Swaps in a nanobody against FliT

The target is Protein FliT from Marinobacter: MALILEQFDRLLDDMRHALVKEDWQGLSVLDASARPLVESLMAELRSGEVPTPLVQERLEELQAICQQAQSAAVASRDEARKALEGMRRTSSAARTYQDVSGRRSR

The starting nanobody, numbered sequentially along its chain: EVQLVESGGGLVQAGGSLGLSCSASGLIDDGYSIGWYRQAPGKQREFVARIFSGGLKLYADTVKGRFTISRDNAKNTVYLQMNSLKPEDTAVYYCSSRRNYSPSYWGQGTLVTVSS

Backbone model:
Amino acid sequence: MALILEQFDRLLDDMRHALVKEDWQGLSVLDASARPLVESLMAELRSGEVPTPLVQERLEELQAICQQAQSAAVASRDEARKALEGMRRTSSAARTYQDVSGRRSR
Amino acid sequence: EVQLVESGGGLVQAGGSLGLSCSASGLIDDGYSIGWYRQAPGKQREFVARIFSGGLKLYADTVKGRFTISRDNAKNTVYLQMNSLKPEDTAVYYCSSRRNYSPSYWGQGTLVTVSS
């Protein structure tokens, strides 16, 4: 009975750690593992083997982790894009200077 | 044995702000997380926000961007700052603490009423 809740809590703990480390690939793997556990947890809920409030609390946390992981992954991508904008300008400027220096080296 | 006491509830107009506090006493370690739930009359209790010992914060979509959870470790107190309040936020707000493999501890609740 309590074994499924223990397995689910370990999944949640692993997902939280992956989220803090911004380990998006690890989160994807853990999310895939979550599906069979959710199905097992729902089966035990339907059979009366686990109390409804305990299931609801855990599903709410899983949903919140997934939603926050999606938002954080988008924000991380946006931060990388902003950080690289200056490099694009530098590359463009360097190319221009290479063209000018080749024409005016006399 | 963890004891939780909520405070800060009250009446506020829509668009206003209100801060809730949850004072925790008893054994609190790095394995506990503390969160806020709310229950409106005739509805099921719903998750609002939770903060973990490492500083990770989780929010329900319905409050994202409007509510902020924070922690004062020295005082063993968790705060919920609620901004841009809507009548739909009217509920009894409960503080809850949870550790893996343990039942959750719950406070008595504090009523928040948001009037139009």

All structures and binding changes here are computational predictions, and none has been checked by measurement.

Round 1. Relative to the starting design, would L58I be expected to raise or lower binding?

Prediction: Lower it sharply, most likely. The binder's Leu58, in the CDR2 loop, rests against target Ala64, Ile65 and Gln68, while the variant has no reliable modelled pose. Isoleucine is similarly hydrophobic but branches nearer the backbone, so shape may matter on this helix. The starting design remains the current lead.

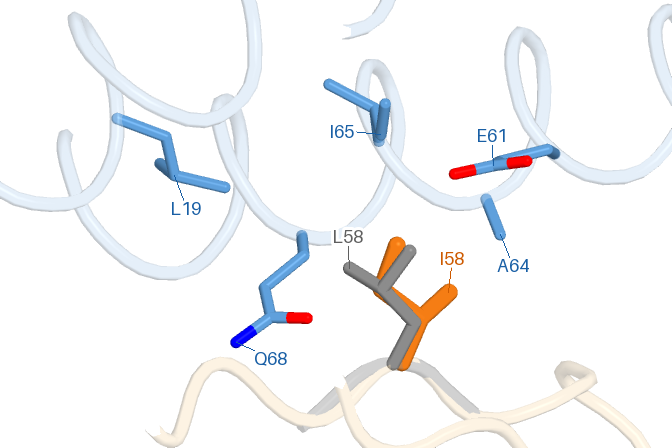
L58I near target Ala64, Ile65 and Gln68, with the old side chain gray, the new one orange and target residues blue. Each close-up shows one of several predicted models, with close polar atoms joined by dashes; the text goes by what most predictions agree on, which may be fewer bonds.

Round 2. Are F52L and R98F bad news for binding?

Prediction: Yes, binding is expected to suffer badly, and both are dropped. Binder Phe52 in CDR2 lies against target Arg16 and Glu61. Binder Arg98 in CDR3 forms a salt bridge with that glutamate, despite sitting near the target's like-charged Arg58. The variant cannot be placed with confidence, and losing either the ring or the charge could be responsible.

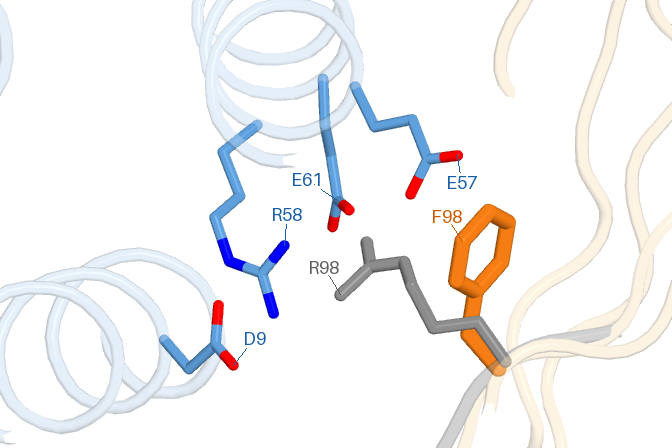
R98F laid onto the earlier pose, near target Asp9, Glu57, Arg58 and Glu61.

Round 3. How is the favorability of binding affected by L56F and Y101S?

Prediction: It goes up in the model, making this the current lead. In CDR2, Phe56 covers target Arg16, Leu19 and Val20 as leucine did, perhaps more fully. In CDR3, Ser101 gives up tyrosine's packing against target Glu6 and Asp9 but keeps the backbone hydrogen bond to Asp9. Binder Phe47 and Tyr59 gain backbone hydrogen bonds to target Glu60 and Gln68 respectively, while binder Phe52 leaves target Glu61. Neither swap can take sole credit.

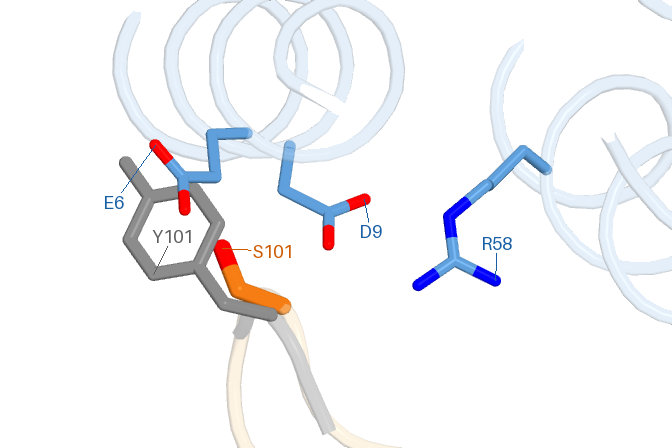
Y101S near target Glu6, Asp9 and Arg58, with the old binder laid onto the new pose.

Round 4. Would L58M with N100R raise or lower binding relative to the current lead?

Prediction: Most likely lower it a great deal, so neither is kept. Met58 retains leucine's contacts with target Glu61 and Ala64 but misses Ile65. In CDR3, Arg100 turns a hydrogen bond with target Asp13 into a salt bridge, yet brings positive charge close to target Arg10. Binder Phe47 also loses its hold on target Glu60. Poorer packing, repulsion or both may outweigh the new bridge.

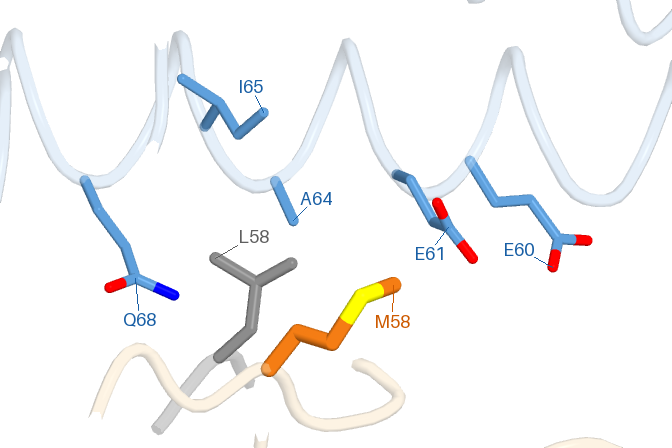
L58M among target Glu61, Ala64, Ile65 and Gln68.

Round 5. Do F56L and K57A spell trouble for binding?

Prediction: Yes, computed binding weakens, and the current lead stays. Leu56 still reaches target Arg16, Leu19 and Val20, and Ala57 keeps the bond to target Gln68, which runs through the backbone. Elsewhere, contacts shift both ways: binder Phe47 leaves target Ala64, for example, while binder Asp61 gains a hydrogen bond to target Gln67. The contacts give no clear explanation.

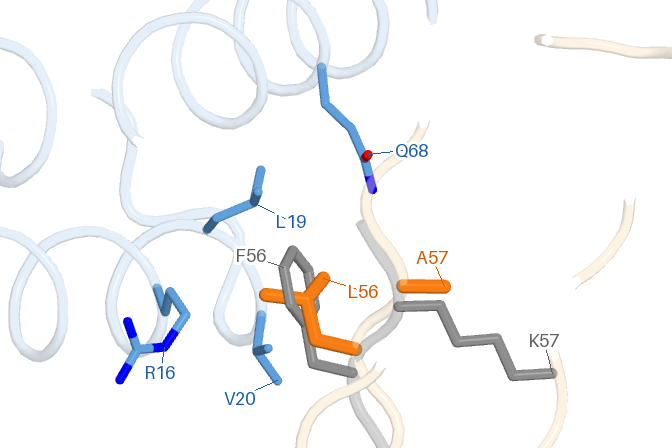
F56L and K57A beside target Arg16, Leu19, Val20 and Gln68.

Round 6. What do F52Q and S102E do to the favorability of binding?

Prediction: It is expected to fall steeply, and both swaps are discarded. No dependable pose emerges. Gln52 removes the ring that lay against target Arg16, while Glu102 adds charge where a CDR3 serine only grazed target Arg58. The lost ring is a plausible cause, though the effects cannot be separated.

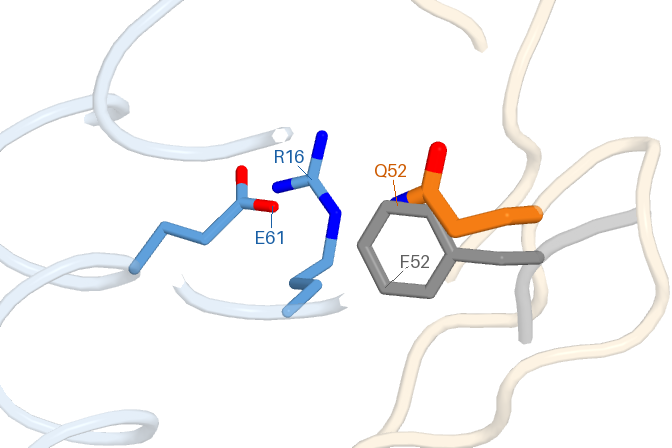
F52Q beside target Arg16 and Glu61.

Round 7. Should K57E with R98Q strengthen or weaken binding?

Prediction: Weaken it severely in the model, leaving the current lead in place. Binder Lys57 bonds to target Gln68 through the backbone, and binder Arg98 bridges to target Asp9 and Glu61. The variant has no trustworthy pose. Removing two positive charges and adding a negative one probably suits this acid-rich surface poorly.

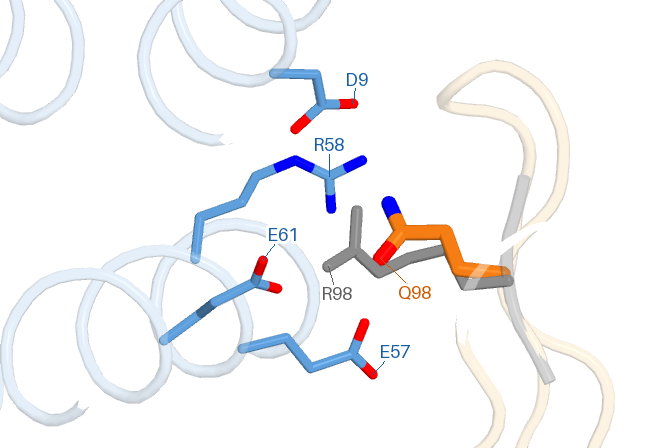
R98Q laid onto the earlier pose, near target Asp9, Glu57, Arg58 and Glu61.

Round 8. Is combining F52N, F56D, L58V and R98W bad news for binding?

Prediction: Yes, predicted binding suffers greatly, and none carries forward. The CDR2 swaps shrink or make polar the side chains covering target Arg16, Leu19, Val20, Ala64 and Ile65, and Trp98 cannot form arginine's salt bridges. With no convincing complex to inspect, the loss cannot be traced to any one swap.

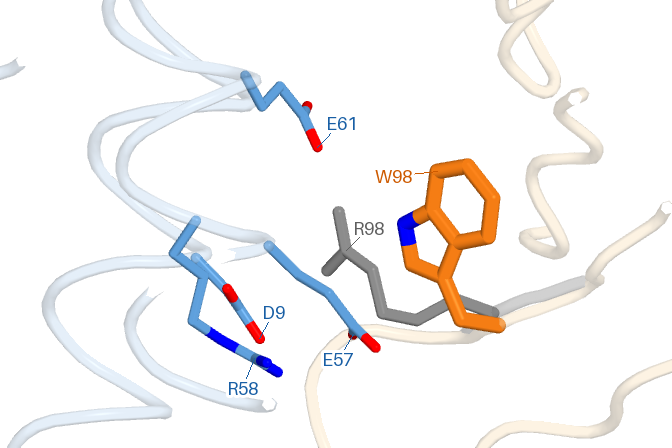
R98W laid onto the earlier pose, near target Asp9, Glu57, Arg58 and Glu61.

Round 9. How does F52Y affect the thermodynamic favorability of binding?

Prediction: It is computed to go up, and Tyr52 joins the current lead. The ring still lies against target Arg16, and the residue now also touches and hydrogen-bonds to target Glu61. Since this swap comes alone, the gain belongs to it, probably because tyrosine preserves the aromatic packing while offering a hydroxyl to the carboxylate.

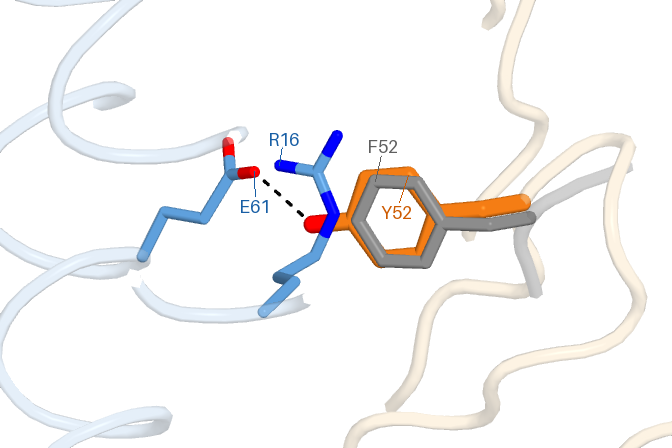
F52Y with target Arg16 and Glu61.

Round 10. Would S102N and S104F be expected to raise or lower binding?

Prediction: Lower it markedly, most likely, so both serines stay. In CDR3, Ser102 makes a backbone hydrogen bond to target Arg58, and Ser104 hydrogen-bonds to target Glu57. The variant's placement is uncertain. Phenylalanine lacks serine's hydroxyl, and either larger side chain might crowd the loop.

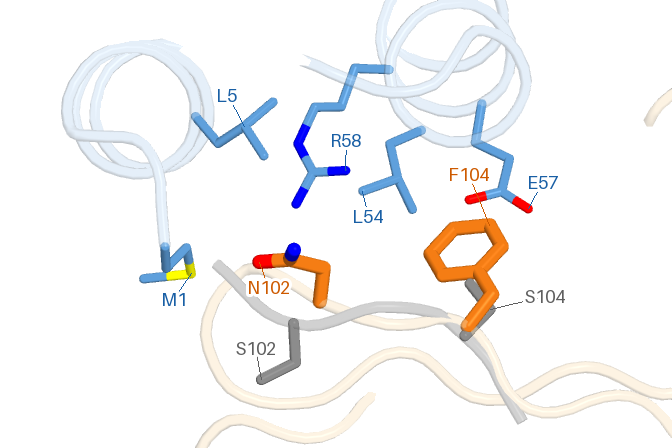
S102N and S104F near target Leu54, Glu57 and Arg58.

Round 11. Are Y52W and Y59R bad news for binding?

Prediction: Yes, modelled binding drops heavily, and the pair is set aside. Trp52 keeps target Arg16 but loses both the packing and the hydrogen bond with Glu61. In CDR2, Arg59 only brushes target Gln68, where tyrosine had a backbone hydrogen bond, and binder Ser102 loses its bond to target Arg58. New bonds from framework Asp61 and Lys64 to target Gln67 and Ser71 apparently do not compensate.

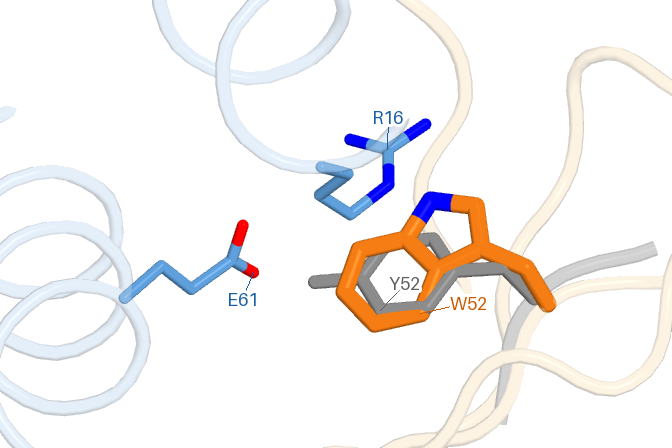
Y52W beside target Arg16 and Glu61.

Round 12. How does the favorability of binding respond to S53P and Y59R?

Prediction: It is expected to rise, and this becomes the current lead. Arg59 keeps the backbone hydrogen bond to target Gln68 and adds further bonding and packing there. Binder position 53 has no lasting target contact before or after, though proline may stiffen CDR2. Binder Arg50 gains a salt bridge to target Glu61, and binder Lys64 a hydrogen bond to target Ser71. Meanwhile, binder Asn100 lets go of target Asp9 and Asp13, and binder Ser102 loses its backbone bond. Y59R also featured in round 11, which suggests that the accompanying swap matters.

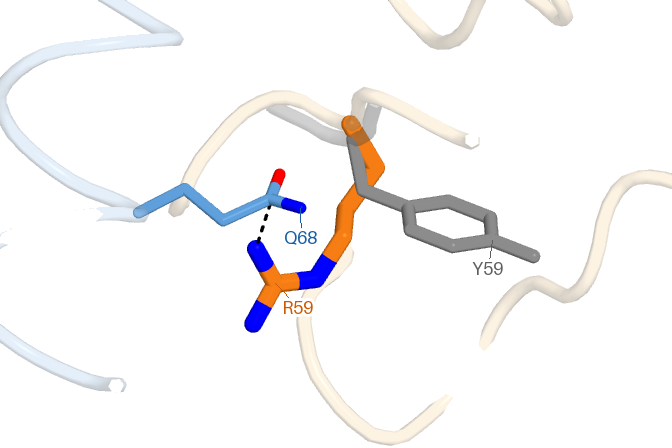
Y59R next to target Gln68.

Round 13. Relative to the current lead, would S102T and P103R raise or lower binding?

Prediction: Neither; predicted binding stays about the same, and the swaps are not adopted. Binder position 102 goes from skimming target Met1 and Arg58 to skimming Ala2 and Leu54. Arg103 loses proline's contact with target Met1, while binder Ser101 gains a backbone hydrogen bond to target Arg58. These small CDR3 changes may cancel.

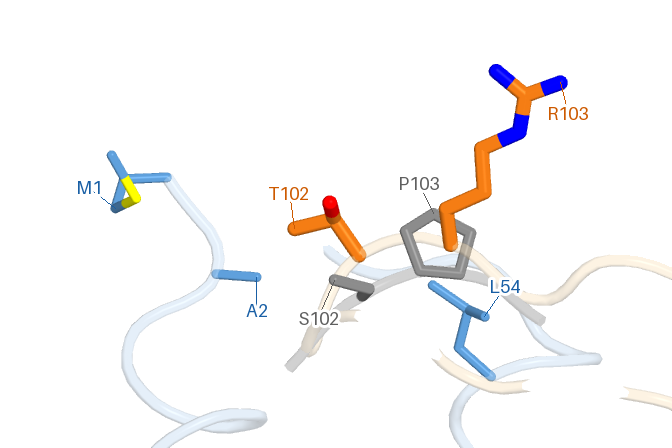
S102T and P103R near target Met1, Ala2 and Leu54.

Round 14. Do F56L and S102A spell trouble for binding?

Prediction: Yes, a large loss is predicted, so the current lead holds. Leu56 touches target Arg16 and Val20 but no longer Leu19, while Ala102, like serine, hardly meets the target. Binder Leu58 also loses target Glu61, and binder Arg59 its backbone bond to target Gln68. Together with rounds 3 and 5, this suggests that phenylalanine fills the patch better, although position 56 never changes alone.

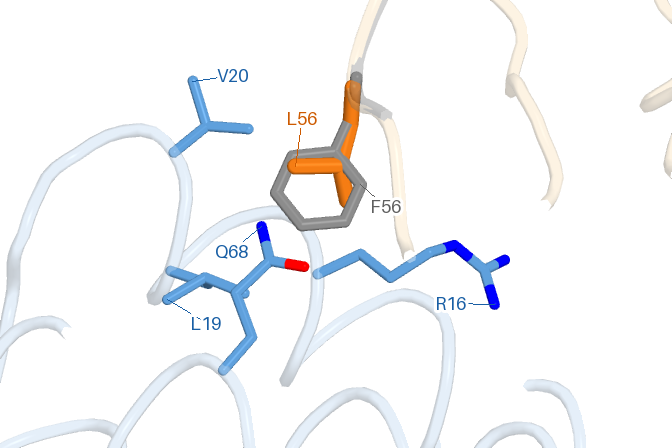
F56L near target Arg16, Leu19 and Val20, with the old binder laid onto the new pose.

Round 15. How is the favorability of binding affected by I34M, K57R, S102A and P103G?

Prediction: It goes up in the model, and all four enter the current lead. Position 34 in CDR1 makes no sustained target contact with either side chain, and Arg57 keeps lysine's backbone bond to target Gln68. Ala102 remains at the fringe, and Gly103 trades proline's packing against target Met1 for a faint touch on Leu54. These contacts do not explain the gain.

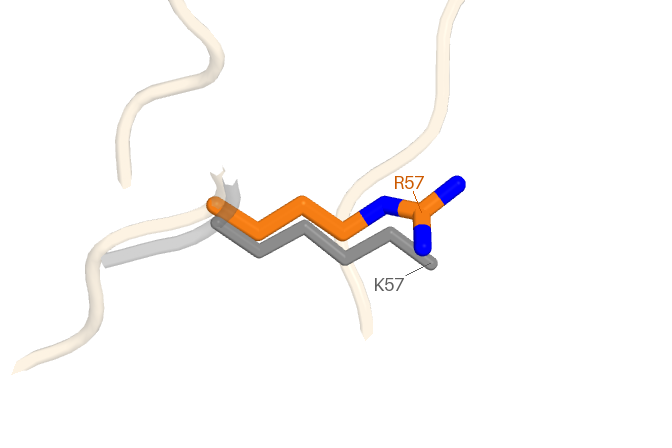
K57R, with no target residue close enough to be drawn.

Round 16. Would F56L, L58F, S101T and S104R together raise or lower binding?

Prediction: Lower it substantially, most likely, and none is kept. In the current lead, Phe56 and Leu58 cover hydrophobic target residues including Leu19, Val20 and Ile65, while Ser101 and Ser104 hydrogen-bond to target Asp9 and Glu57. The variant resizes all four side chains and yields no credible pose, so the cause remains open.

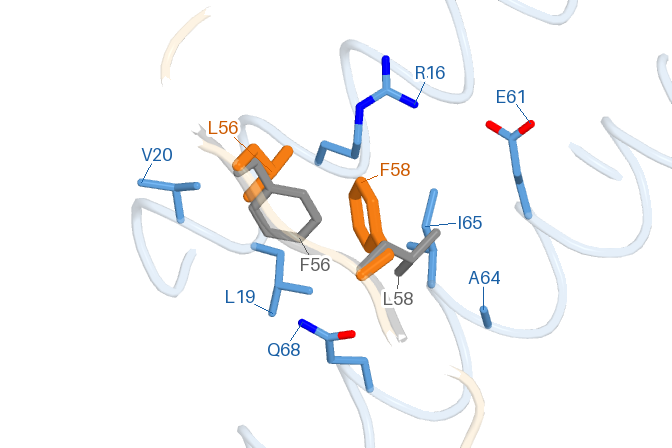
L58F and F56L laid onto the earlier pose, near target Arg16, Leu19, Val20, Ala64 and Ile65.

Which design comes out best overall?

The round 15 design, predicted to bind far better than the start, carries I34M, F52Y, S53P, L56F, K57R, Y59R, Y101S, S102A and P103G: EVQLVESGGGLVQAGGSLGLSCSASGLIDDGYSMGWYRQAPGKQREFVARIYPGGFRLRADTVKGRFTISRDNAKNTVYLQMNSLKPEDTAVYYCSSRRNSAGSYWGQGTLVTVSS

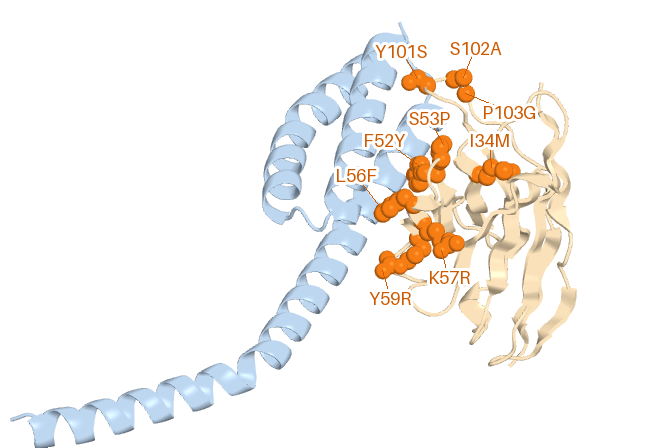
The whole final complex, with the target pale blue, the binder pale orange and side chains that differ from the start as orange spheres.

What does this target want from a binder?

The predictions favor a CDR2 that fits closely against the target's helices. The clearest case is tyrosine at binder position 52, with its ring on target Arg16 and a hydrogen bond to Glu61. They also favor phenylalanine at 56 over target Arg16, Leu19 and Val20, and leucine at 58 against target Glu61, Ala64 and Ile65. Binder positions 57 and 59, both arginine in the best design, hold target Gln68 through backbone bonds, and framework Phe47, Asp61 and Lys64 extend the contact along that helix.

For the target's acidic residues, the predictions favor positive charges and small hydrogen-bond donors. Binder Arg50 and Arg98 pair with target Glu61, with Arg98 also reaching target Glu57, while binder Ser101 and Ser104 bond to target Asp9 and Glu57. Binder positions 102 and 103 accept some variation.

The predictions argue most directly against isoleucine at binder position 58. On evidence from combined swaps only, they also discourage other replacements for Leu58, tryptophan or a nonaromatic residue at 52, leucine or aspartate at 56, loss of the charge at 98, and bulky side chains at 104.